# Designing a minibinder for a bacterial methyltransferase

The target is a bacterial protein in which an N-terminal zinc-ribbon domain is fused to a SAM-dependent methyltransferase. Its site spans helices, strands and loops, and mixes aromatic side chains with charged ones.

Target sequence: MNLNCPLCNSSATVFCEKPKHLFYKCNVCEGIFRPAFTYLTSEAEKAHYELHNNDVNDVRYQHFVSPIVNDVLHDFTPNDTGLDFGSGTGPVVSKMLRDQGFQMENYDLYFENNPELLTQKYNYISCCEVMEHFKQPLQEFQLLHKMLLPNGKLYCKTELFKNQKPFEDWYYKDDFTHVFIYQEATLHWIQKNLPFQKVLVYDKLIVFEGV

Starting binder, 71 residues: MTELEKELLDIWNEIKEKFPAYYDADENKLIIPYDDNDGDITELTVDLDDEDEDIDDILDKLTYVYFFYPP

Here is the predicted structure of the unmutated complex.
Amino acid sequence: MNLNCPLCNSSATVFCEKPKHLFYKCNVCEGIFRPAFTYLTSEAEKAHYELHNNDVNDVRYQHFVSPIVNDVLHDFTPNDTGLDFGSGTGPVVSKMLRDQGFQMENYDLYFENNPELLTQKYNYISCCEVMEHFKQPLQEFQLLHKMLLPNGKLYCKTELFKNQKPFEDWYYKDDFTHVFIYQEATLHWIQKNLPFQKVLVYDKLIVFEGV
Amino acid sequence: MTELEKELLDIWNEIKEKFPAYYDADENKLIIPYDDNDGDITELTVDLDDEDEDIDDILDKLTYVYFFYPP
């Protein structure tokens, strides 16, 4: 079966074919994605997110997200405004930045659905462990792009597939809500086609700059 | 012991409490069985001899499994 990539609309070929883990790889942007007919219902997806361990005061969880927090603290000031996009039930990025006097609004489709926040513009947007859940990643990145002020930055955290092990053996694909997996080429496609002026790909952090 | 090593040991002890996880001394690997969020049991295998992964990489994987996967 041929499928079109939900990010770049190019043709994709079967990449992983397990009974519960069917993925296609885009021939252009190299994104790796689940076909839409395999998606959980919205009710099942929300229930899945409610099972996460959401203690914002756990210093190990704080360390896990700290690359985003540290770079926002470095790049901006308390007078700047920010959005925690996909903040979930445990908005640890927001909590850590607010503890430093920084401004953050929280948006989450299921848990903080205030759509007027999506009509505003921000100096910084956090997208931490969210972009792998985008069923319509082009539309989501177009929205994120539109919400950035001219000097704004989009801070993302997701585990990239780096081709260092077989995809079928990689733990990050096992979560059924991970519907779109990114490679470094995919991030550069996003940068060129939204566009952003640049993307910085660090070991534990992705930063899109310049709208 | 470095701060990263202390944090690794701390999360590993928590993982052993939450998951049927263990250290495989013959292979020098950490084995963490977990539920893939659809009721099937799979596992994260951490090879402690893997020269391409440092302690911070291991910590990220263990942290992700601990916070985002059920046992």

Every structure and outcome here reflects how a computer model sees the interface, and none comes from an experiment. Each mutant is compared with the parent sequence, the best design so far. Residues belong to the binder unless marked as the target's.

## 1. L4Q and D57M

In helix 1, L4 grazes target H63. In helix 2, D57 forms a salt bridge with target K204 but lies near the like-charged target D203.

Predicted binding is essentially unchanged, so the parent sequence stays. Neither new residue keeps a steady contact. New salt bridges, from D56 to target K204 and from D50 and E53 to target K165, may offset the losses.

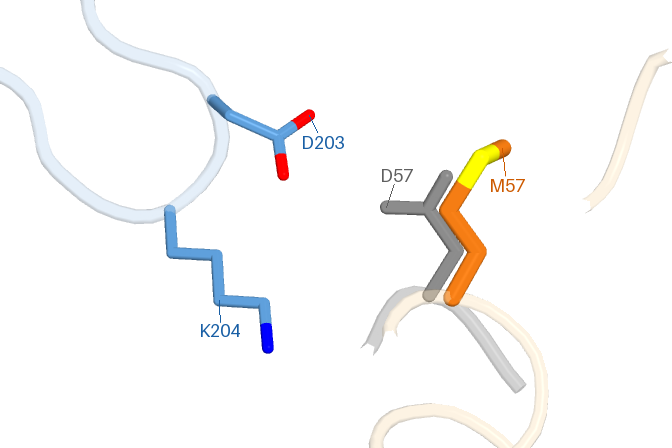
D57M beside target D203 and K204, with the old side chain gray, the new one orange and target residues blue. Each close-up shows one of several predicted models, with close polar atoms joined by dashes; a bond that most other predictions lack is treated as absent in the text.

## 2. E14F and D57E

E14 in helix 1 only brushes target R60, while D57 pairs with target K204.

This mutant is predicted to bind worse and is dropped. The model cannot place it with confidence, so its contacts offer no explanation.

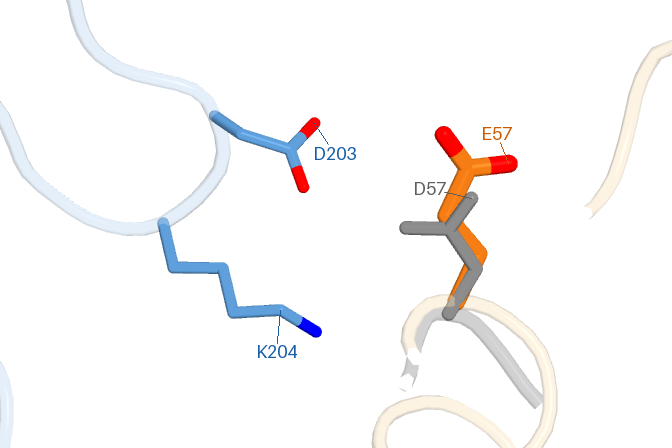
D57E with target D203 and K204.

## 3. P33Y and Y64M

P33 in strand 2 has no steady target contact. Y64 in helix 2 packs against target F64, E129, Y171, Y172 and H178, hydrogen-bonding to the last.

The pair is predicted to improve binding, and both substitutions are carried forward. Y33 also lacks steady contacts, while M64 retains all of tyrosine's partners except target H178. Flexible methionine may fit this largely aromatic pocket better than a rigid ring, although Y33 could contribute indirectly.

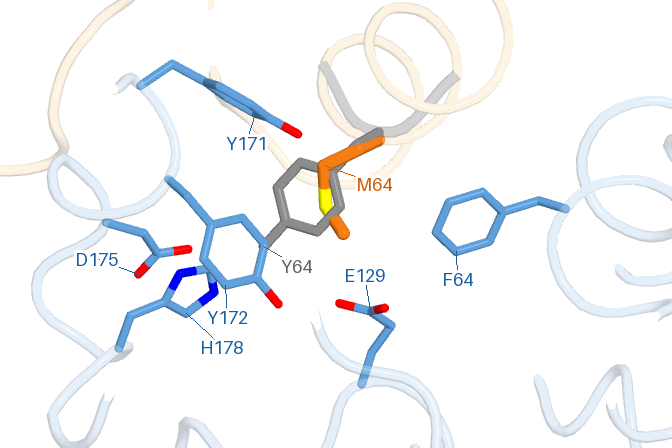
Y64M among target F64, E129, Y171, Y172 and H178.

## 4. L4Y and F67G

L4 lies at the fringe of target H63. F67 in helix 2 packs against target N53, D58, R60 and Y61, and shares a backbone hydrogen bond with that asparagine.

Together, the substitutions are predicted to impair binding and are discarded. Y4 now rests on target H63, but G67 only skims target H52 and N53. Losing a well-packed ring, and putting flexible glycine in a helix, probably outweighs that gain.

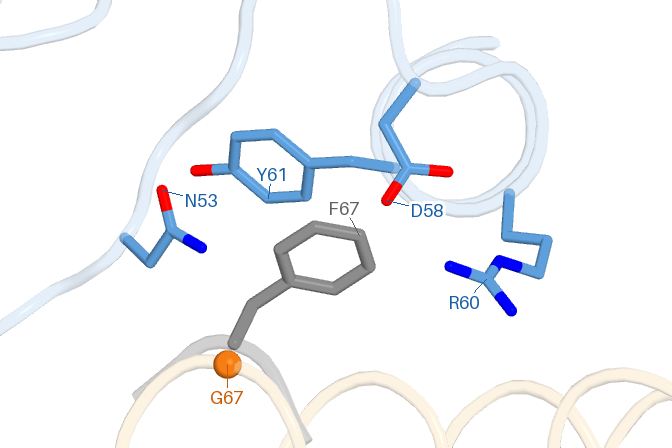
F67G with target N53, D58, R60 and Y61.

## 5. L44F and D60L

L44 in strand 3 leans on target Y171. D60 in helix 2 packs against target F64 and K204 and forms salt bridges with target K157 and K204.

The mutant is predicted to bind worse, and the parent sequence stands. Its position on the target is uncertain. Leucine cannot pair with the lysines, a plausible cost, but the bulkier F44 may also matter.

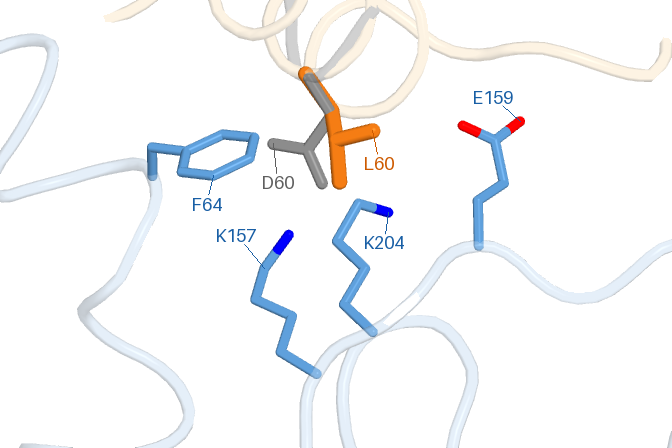
D60L near target F64, K157, E159 and K204.

## 6. K61R and Y66E

Both positions lie in helix 2. K61 packs on target Y171, close to the like-charged target K165, and Y66 lightly touches target N53 and R60.

This combination is predicted to impair binding and is not kept. R61 still meets target Y171 and E66 hydrogen-bonds to target N53, but F67 loses its packing on target R60. These small shifts give no clear cause.

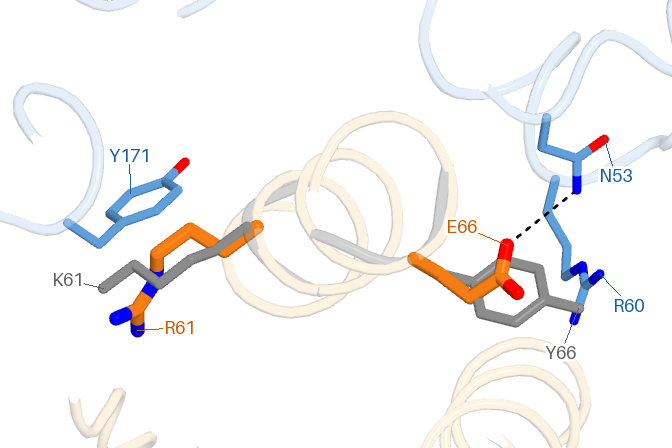
K61R and Y66E with target N53, R60 and Y171.

## 7. D10E and L44N

D10 in helix 1 forms a salt bridge with target R60, and L44 contacts target Y171.

Binding is predicted to stay about the same, leaving the parent sequence in place. E10 hardly reaches the arginine, N44 still packs on the tyrosine, and the backbone of F68 gains a hydrogen bond to target H52. The salt bridge therefore seems replaceable.

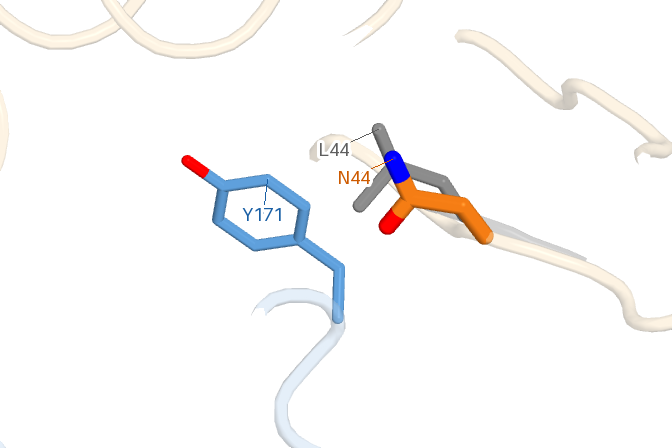
L44N beside target Y171.

## 8. Y66G and Y69W

Y66 sits at the edge of target N53 and R60. Y69, in the loop after helix 2, packs on target Y171 and D175 and hydrogen-bonds to the backbone of the former.

The mutant is predicted to bind far worse and is set aside. No reliable bound arrangement emerges, so explanations are tentative: glycine may loosen the helix, or tryptophan may be too large.

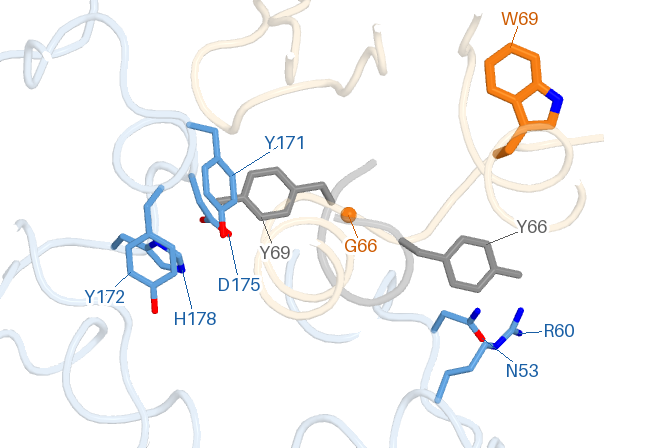
Y69W and Y66G laid onto the parent's pose, with target N53, R60, Y171 and D175.

## 9. K61F and M64F

K61 rests on target Y171, while M64 occupies the pocket of target F64, E129, Y171 and Y172.

Adding these rings is predicted to impair binding, so neither is retained. Both preserve those contacts, and the binder's new F64 also reaches target H178. However, V65 loses target Y171 and Y69 loses target D175, suggesting that the added bulk displaces neighbors.

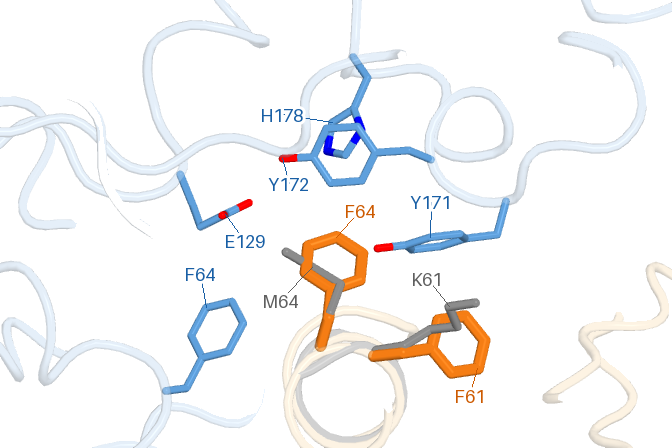
K61F and M64F with target F64, E129, Y171, Y172 and H178.

## 10. D10M

This substitution replaces only the aspartate that pairs with target R60.

The mutant is predicted to bind worse, and the parent sequence remains. M10 hydrogen-bonds to the arginine through its backbone alone. Since the glutamate mutant tolerates losing the salt bridge, the likelier problem is a nonpolar side chain beside this charged group.

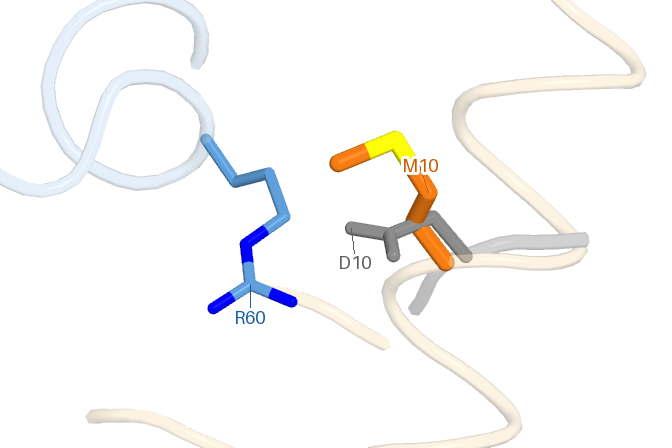
D10M beside target R60.

## 11. D10S and Y69M

D10 pairs with target R60, and Y69 contacts target Y171 and D175.

Predicted to bind better, this mutant becomes the parent sequence. S10 hydrogen-bonds to target R60 through both side chain and backbone, while M69 keeps only the packing on target Y171. The arginine also gains packing from E7 and a salt bridge from E14, and the F68 backbone bonds to target H52. Small, polar serine may let helix 1 settle around the arginine, but its effect cannot be separated from that of M69.

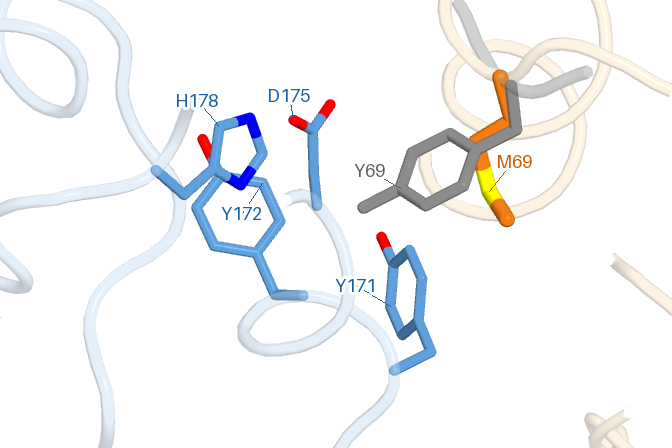
Y69M with target Y171, Y172, D175 and H178.

## 12. K61L

K61 packs on target Y171, with its positive charge near target K165.

The substitution is predicted to improve binding and is adopted. L61 preserves the packing, and D38 gains contact with target P19. Leucine probably helps by removing repulsion without the bulk of phenylalanine, though both earlier mutants at this position carry a second substitution.

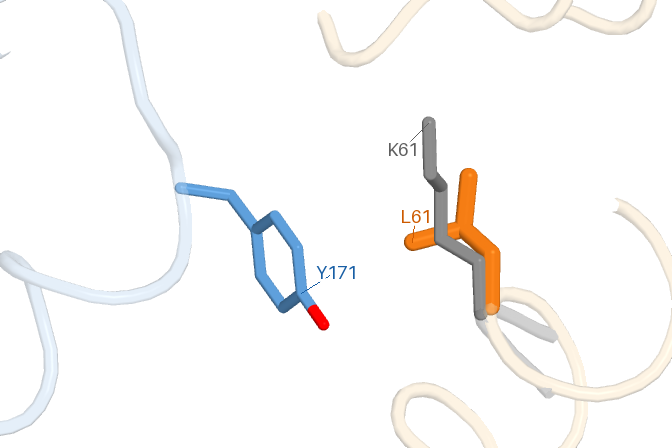
K61L against target Y171.

## 13. E14D

In the current parent sequence, E14 both packs on target R60 and forms a salt bridge with it.

Shortening the side chain is predicted to improve binding, and D14 is carried forward. The salt bridge survives, while packing on the arginine disappears here and at F67. The contacts do not explain the gain, although a shorter side chain may give up less freedom on pairing.

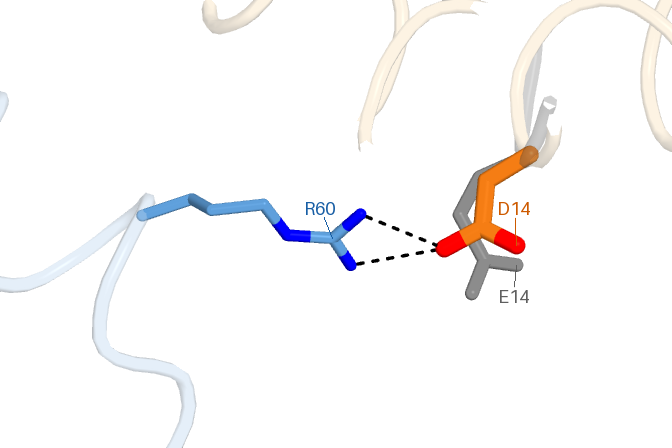
E14D beside target R60.

## 14. L4E and E7L

L4 grazes target H63. E7, a turn along helix 1, packs on target R60 and H63 and hydrogen-bonds to the histidine.

The mutant is predicted to bind about as well as the parent sequence, which is retained. E4 remains peripheral, and L7 keeps the packing without the hydrogen bond. D56 may compensate by bonding to target H63 and pairing with target K204.

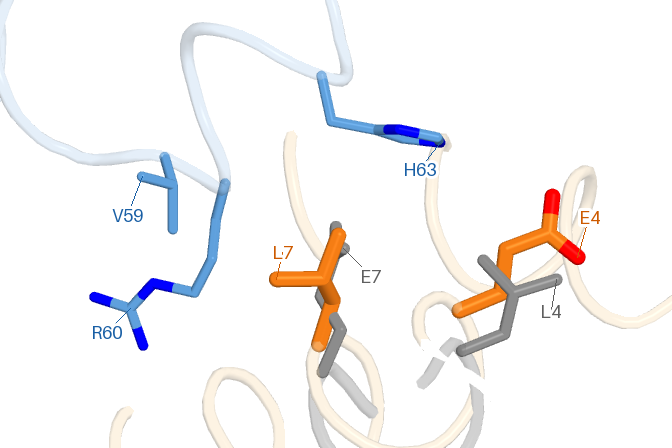
E7L and L4E with target V59, R60 and H63.

## 15. T42A

T42 in strand 3 makes no steady contact with the target.

Predicted binding is little affected, and the substitution is not adopted. A42 likewise lies away from the interface. D60 loses its salt bridge to target K204, apparently at little cost.

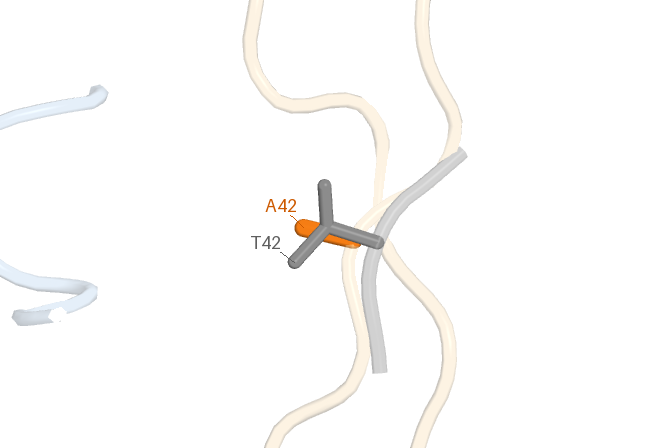
T42A, with no target residue close enough to draw.

## The final design

The best design is mutant 13, carrying D10S, E14D, P33Y, K61L, Y64M and Y69M. It is predicted to bind far better than the starting binder, with a confidently modelled interface.

Final sequence: MTELEKELLSIWNDIKEKFPAYYDADENKLIIYYDDNDGDITELTVDLDDEDEDIDDILDLLTMVYFFMPP

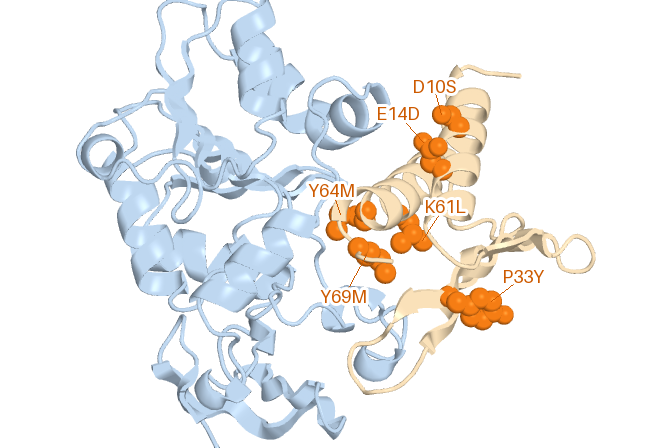
The final complex, with the target pale blue, the binder pale orange and side chains that differ from the start as orange spheres.

## What this target wants

The predictions favor moderately sized nonpolar side chains against target F64, Y171 and Y172. Leucine at binder position 61 has the most direct support, while methionines at 64 and 69 each arrive with another substitution. Rings at 67 and 68 cover target H52, N53 and Y61, adding backbone hydrogen bonds.

Around target R60, the predictions favor short polar residues: serine at 10 and aspartate at 14. D60 supplies an acid for target K157 and K204. Y34 and loop residues 36 to 38, never varied, extend the interface toward target D174 and K20.

The predictions disfavor methionine at 10 and lysine at 61. With less certainty, because the evidence comes from paired substitutions, they also argue against glycine at 66 or 67, leucine at 60, phenylalanine at 61 and 64, and tryptophan at 69.